The target is the fluoride-specific ion channel FluC from Actinomycetes: MTTLLIALGGGLGAVLRYLVDGALRRRLVEWSTAVINTTGSFVLGVLAGLAAKNGVGGETLAIIGTGVCGGYTTFSTATVETLTLLRDKRYREGVVYGLTTLVASVVAVWGGYALGAL

The starting design is a 93-residue minibinder: RKKLKKLKKKFKKLKKKGDDDVEELFEVMFEAGELAVEAAFDDDDEEFEETIQLFEETQAEIEAQGLFSLEMMGKWNQVHASVIVNAIPEMAR

Predicted starting complex, target first:
């Protein structure tokens, strides 16, 4: 049962990533990936905090954290986009994008964890 | 070029063993990221594309061996940070 729900969560996450990317790409281009990864990191952090302190079961963490957040986030894409910007000689954009993505993801996980652990 | 060949050999060895040691795969991915930065600043498009392919193949193997988790995300952040750190000196010259 749980494995099926993780798979369905992964599918839902991928659909959400596709829709969010489609909505954001026109305005943000590569930054849509940063938004996607940041929001997914925040959700994962909240779930981790809930699991650590507030009795959320391992099934919920697996279904939403591993399944949905895993299908939703795409960290390798962020790194490839950063490298591609550098290859295209858009150095400032690449570094700014890469740093922003990294910092936002870390802050989101920590913020989510702190929130969940309340 | 020599570093890339060594790294491809290391990846093939890890894949052939079928080991579940994700840390060694992240090391391969980390080194691939370093080489990709060098290739980007050297304008070596062929090496850049080969390095990106290795990076993506290594990521796919990591995903095949493990579930997404906070630990995996942390290791991934380290790889991403190394790309940025290696790029900054090249920009400053």
């Amino acid at each position: 049962m749980t494995t099926l729900l993780i798979a369905l969560g992964g599918g839902l996450g991928a659909v959400l990533r596709y829709l969010v990317d489609g909505a954001l790409r026109r305005r943000l281009v590569e930054w849509s990936t940063a938004v996607i990864n940041t929001t997914g990191s925040f959700v994962l952090g909240v779930l981790a905090g809930l699991a650590a302190k507030n009795g959320v079961g391992g099934e919920t963490l697996a279904i939403i954290g591993t399944g949905v957040c895993g299908g939703y986030t795409t960290f390798s894409t962020a790194t490839v986009e950063t490298l591609t910007l550098l290859r295209d000689k858009r150095y400032r954009e690449g570094v700014v994008y890469g740093l922003t993505t990294l910092v936002a993801s870390v802050v989101a996980v920590w913020g989510g964890y702190a929130l969940g652990a309340l | 070029r020599k570093k890339l060949k060594k790294l491809k050999k290391k990846f093939k060895k890890l894949k052939k063993k079928g080991d579940d040691d994700v840390e060694e795969l992240f090391e391969v991915m980390f080194e691939a990221g370093e080489l990709a930065v060098e290739a980007a600043f050297d304008d070596d498009d062929e090496e850049f594309e080969e390095t990106i392919q290795l990076f993506e193949e290594t990521q796919a193997e990591i995903e095949a061996q493990g579930l997404f988790s906070l630990e995996m995300m942390g290791k991934w952040n380290q790889v991403h940070a190394s790309v940025i750190v290696n790029a900054i000196p090249e920009m400053a010259r």

The site is mostly helical. It combines nonpolar target residues such as Leu44, Phe75, Val80, Leu83 and Leu102 with the hydroxyls of Ser41, Thr66, Ser76, Thr79 and Thr82 and the positive charges of Arg87 and Lys89. However plausible, all structures and binding effects here are predictions, not measurements. Each round makes replacements in the binder, starting from the best design so far.

Will F48P+F68Q let the binder engage the target more strongly? No, less strongly, by prediction, and with no reliable pose. Binder Phe48 originally rests against target Leu83 and Arg87, and binder Phe68 against target Leu44, Cys69, Gly70 and Phe75. Both rings disappear, and proline may distort its helix, but the effects cannot be separated.

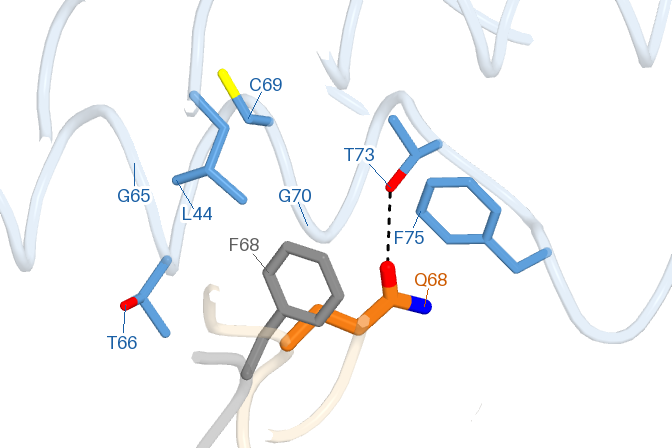
F68Q near target Leu44 and Phe75, with the old side chain gray, the new one orange and target residues blue. In every panel, a dashed line is a polar contact in that particular model; some don't hold up in repeat predictions, and the text doesn't count them.

Is there any binding penalty from L67T+H80T? None is predicted, and no bonus either. Binder Thr67 only grazes target Thr66. Binder Thr80 loses histidine's contact with target Leu102 and its hydrogen bond to the Gly98 backbone, but still bonds to target Thr79, which may be enough.

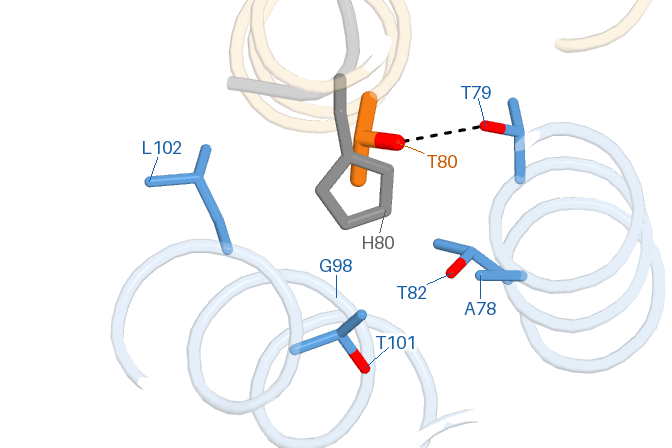
H80T beside target Thr79, Gly98 and Leu102.

In which direction does V37L+F48Q+M73R push binding? Downward, as modelled, leaving the pose uncertain. Binder Met73 lies among target Ser41, Phe75, Ser105 and Val109, where arginine's charge could be costly to bury. Losing the binder's Phe48 ring or enlarging its Val37 may also matter.

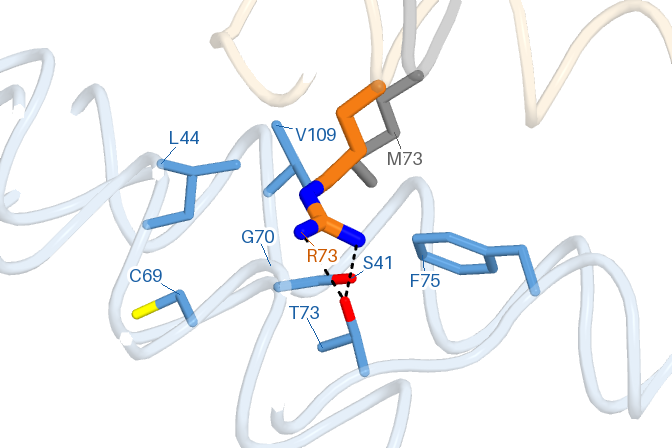
M73R near target Ser41, Phe75 and Val109.

Is F68T an upgrade over the best design so far? No, it is a sideways move for predicted binding. The ring's contacts vanish, but binder Ser69 now touches target Leu44 and hydrogen-bonds to the backbone of target Gly65 and Thr66. The loop seems to compensate with a different grip.

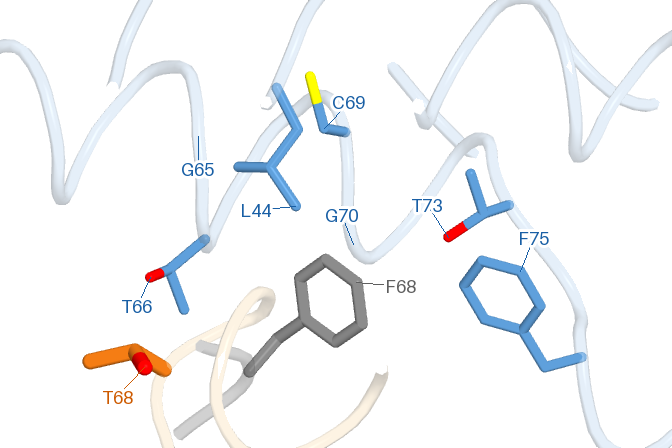
F68T beside target Leu44, Gly65 and Thr66.

How would you characterise the impact of L67Q+A81I on the bound state? Its computed stability is essentially unaltered. Binder Ile81 reaches target Leu102 better than alanine does, while binder Gln67 gives up most of leucine's contact with target Thr66. The changes may cancel, or both may matter little.

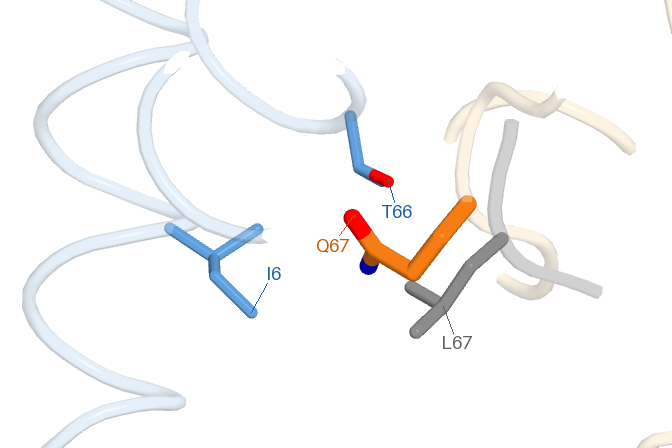
L67Q with target Ile6 and Thr66.

Will F48L+E56D give the binder a stronger hold? No, a weaker one is expected, and no dependable pose emerges. Both side chains shrink, so binder position 48 may fall short of target Leu83 and Arg87, or position 56 short of target Val80.

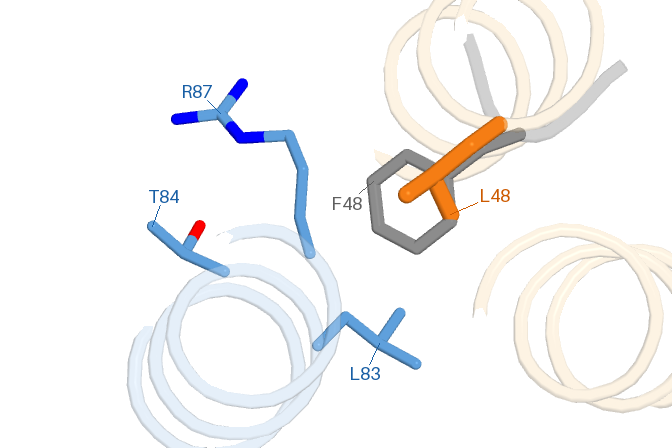
F48L beside target Leu83, Thr84 and Arg87.

Does V83D+I84N carry a binding penalty? Yes, a large predicted one, with no trustworthy pose. Binder Val83 normally covers target Leu83, and binder Ile84 lies against target Gly98 and Leu99. A carboxylate and an amide would probably have to shed water here without finding good polar partners.

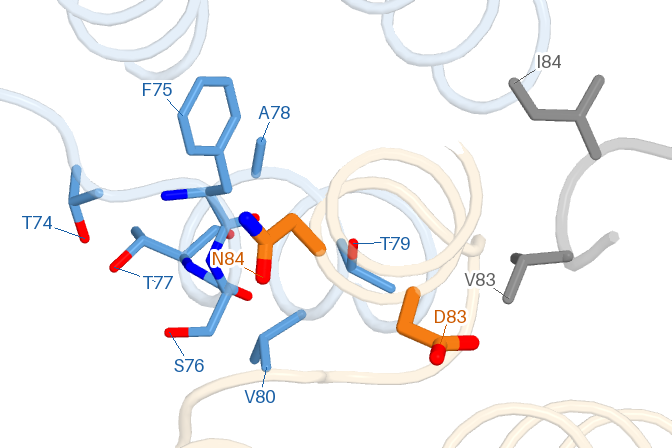
V83D+I84N laid onto the earlier design's pose, near target Phe75, Thr79 and Val80.

Which way does M91I move binding? Nowhere; the prediction stays put. Binder Ile91 keeps contact with target Tyr91 but loses Val95, while binder His80 picks up target Ala78. The methionine appears dispensable, and the starting design remains the best so far.

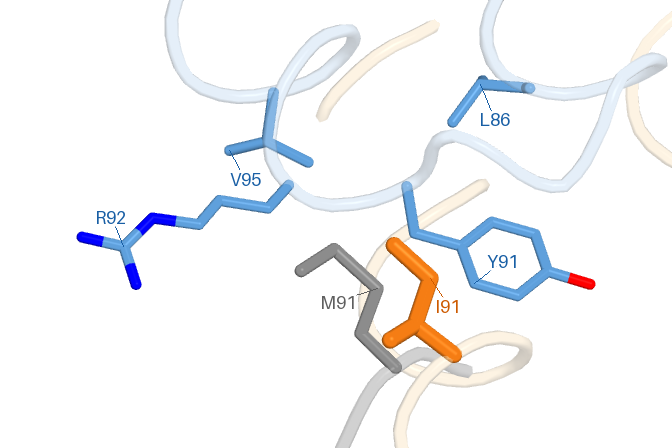
M91I near target Tyr91 and Val95.

Is W76Y an upgrade for binding? Yes, it is a predicted upgrade, and it is carried forward. Either ring sits against target Phe75. With tyrosine, binder His80 gains contact with target Ala78 and binder Val83 with target Thr79, though binder Glu56 leaves target Val80. The smaller ring may let its helix settle closer.

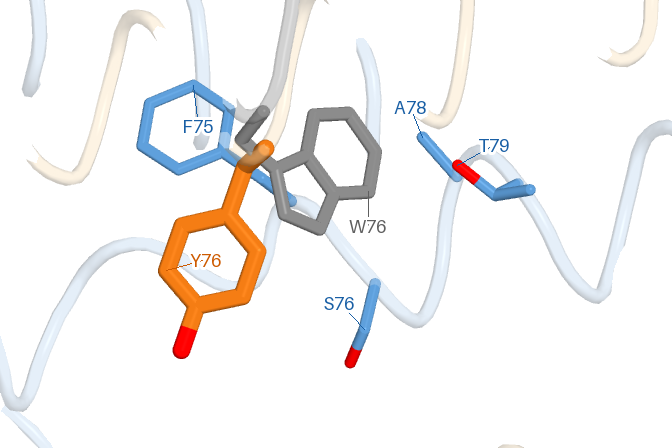
W76Y beside target Phe75, Ala78 and Thr79.

What does F68K+S69V do to the bound state? The modelled complex is greatly destabilised, and its pose is unresolved. Lysine brings charge to the nonpolar patch around target Leu44 and Phe75. Binder Ser69 has no lasting contact beforehand, but valine removes a hydroxyl that might support the alternative grip seen with F68T.

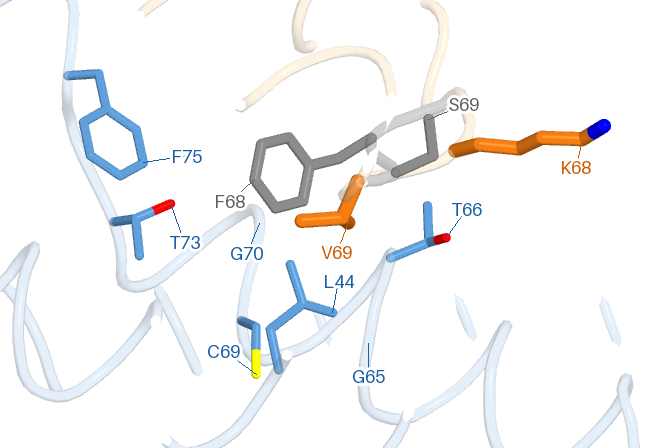
F68K+S69V near target Leu44, Thr66 and Phe75.

Will A36E+A40Y+F68L make the binder engage more strongly? No, far less strongly, according to the prediction, which settles on no pose. Binder Ala36 fits against target Leu83, and binder Ala40 against target Leu86 and Arg87. Larger side chains may not fit there, although the simultaneous loss of binder Phe68 could also be responsible.

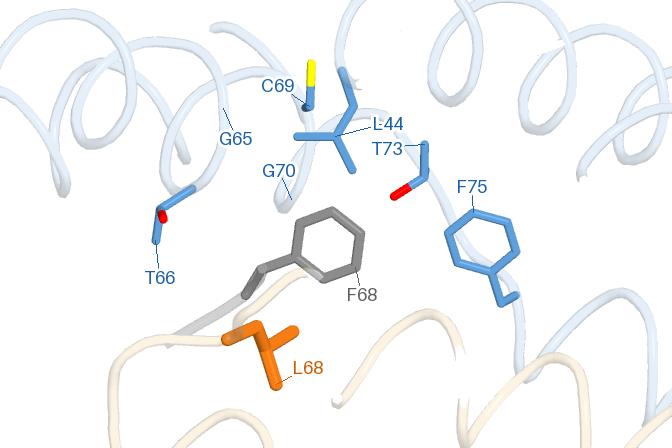
F68L laid onto the earlier design's pose, near target Leu44 and Phe75.

Any binding penalty from F48W+L67Y+F68H? Yes, a penalty is computed. Binder Trp48 adds contact with target Thr84, and target Arg87 trades its salt bridge with binder Glu49 for bridges to binder Asp43 and Asp45. Meanwhile, binder Tyr67 and His68 only skim the surface. The lost loop packing plausibly outweighs the gains.

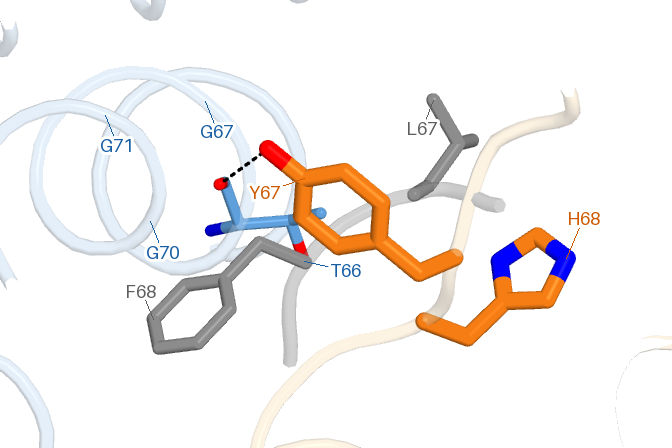
L67Y+F68H near target Thr66 and Gly70, with the old binder laid onto the new pose.

In which direction does Q59H+S69W+H80A push binding? Sharply downward, by prediction, with no credible pose. Alanine cannot make the side-chain hydrogen bonds from binder His80 to target Thr79 and the Gly98 backbone. Tryptophan may also crowd the binder's loop, and binder His59 may fit poorly against target Ser76, so the cause stays open.

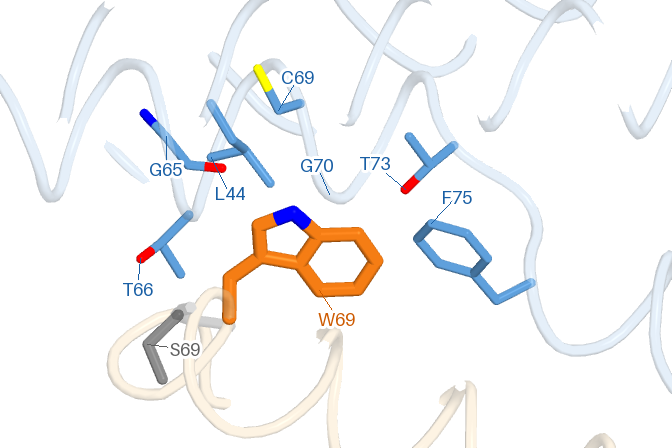
S69W near target Leu44, Gly65 and Thr66.

Is R1G+M73H an upgrade over the best design so far? Yes, a large one for predicted binding, and both replacements are kept. Binder His73 retains methionine's contacts with target Phe75, Ser105 and Val109, adds Leu44, and hydrogen-bonds to Ser41. A ring with polar nitrogens suits a nonpolar hollow containing a hydroxyl. Binder position 1 makes no lasting contact either way, so M73H is the likelier cause, though it is not tested alone.

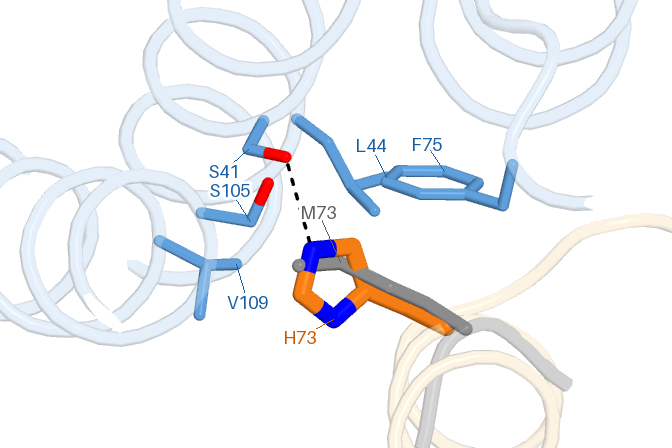
M73H among target Ser41, Leu44, Phe75, Ser105 and Val109.

How does I52V+Q59D affect the bound state? It is stabilised in the model, and both replacements go forward. Binder Asp59 hydrogen-bonds to target Ser76, which glutamine merely touches; a carboxylate is a good acceptor for a hydroxyl. Binder Val52 keeps target Val80 but lets go of Leu83. The new bond is a reasonable explanation, though the credit cannot be divided.

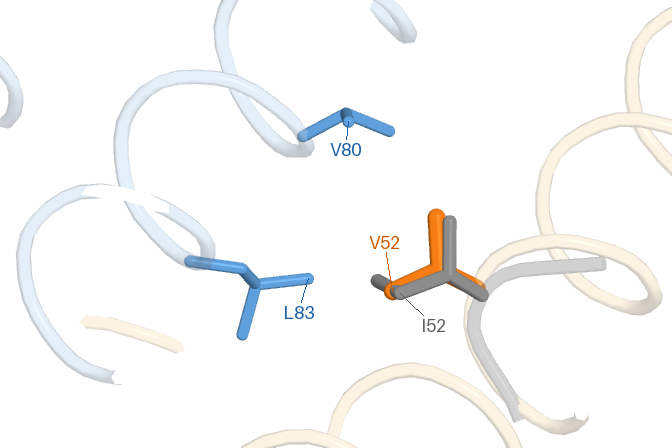
I52V beside target Val80 and Leu83.

Will F55L+H80Q+P89A let the binder engage more strongly? Yes, stronger binding is predicted, and all three are retained. Binder Gln80 preserves the hydrogen bonds to target Thr79 and the Gly98 backbone and also bonds to Thr82, while binder Leu55 makes only glancing contact. Binder Ala89 has no steady partner, but removing proline may regularise its helix, where Ile84 now reaches target Leu102 and Ile88 reaches target Val95. Any of the replacements may contribute.

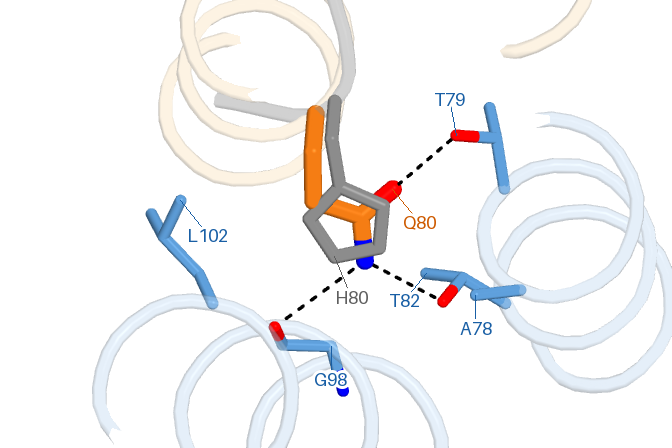
H80Q among target Thr79, Thr82 and Gly98.

Is there a binding penalty from F68L+S69A? Yes, a heavy one is predicted, and the pair is dropped. Binder Leu68 only brushes target Thr66, abandoning the patch that phenylalanine fills, and binder Leu70 loses target Leu44. Binder Ala69 touches target Leu44 and Thr66 and bonds to the latter through its backbone, apparently without making up the loss. Unlike with F68T, no serine remains to help.

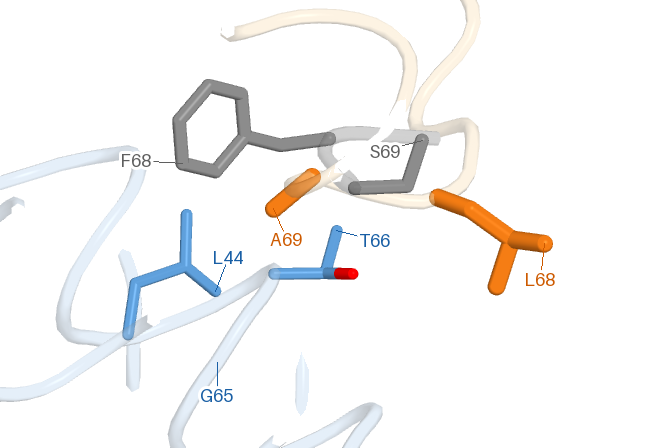
F68L+S69A near target Leu44, Gly65 and Thr66, with the old binder laid onto the new pose.

The overall best design carries R1G+I52V+F55L+Q59D+M73H+W76Y+H80Q+P89A and is predicted, with a confident interface, to bind far better than the start: GKKLKKLKKKFKKLKKKGDDDVEELFEVMFEAGELAVEAAFDDDDEEFEETVQLLEETDAEIEAQGLFSLEMHGKYNQVQASVIVNAIAEMAR

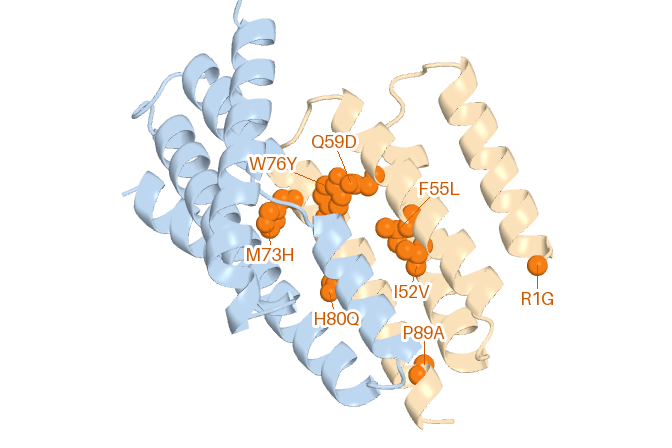
The whole final complex, with the target pale blue, the binder pale orange and side chains that differ from the start as orange spheres.

Against this target, the predictions favor nonpolar packing interspersed with partners for its hydroxyl groups. They prefer binder histidine at 73 facing target Ser41, aspartate at 59 facing target Ser76, and glutamine at 80 facing target Thr79 and Thr82, although each arrives alongside other replacements. Tyrosine over tryptophan at binder position 76, against target Phe75, is the only isolated gain.

The favored binder keeps Phe68 on target Leu44 and Phe75, Phe48 and Val83 on target Leu83, Ile84 on target Leu99 and Leu102, and small side chains at 36 and 40. Its Asp43 and Glu49 pair with target Lys89 and Arg87, respectively. Binder positions 67, 81 and 91 appear more forgiving.

The predictions disfavor combinations that put polar or charged groups at binder positions 83 and 84, bulk at 36 and 40, arginine at 73 or alanine at 80, or that replace Phe48. Giving up binder Phe68 is also risky: only threonine, with neighbouring Ser69 stepping in, shows no predicted cost.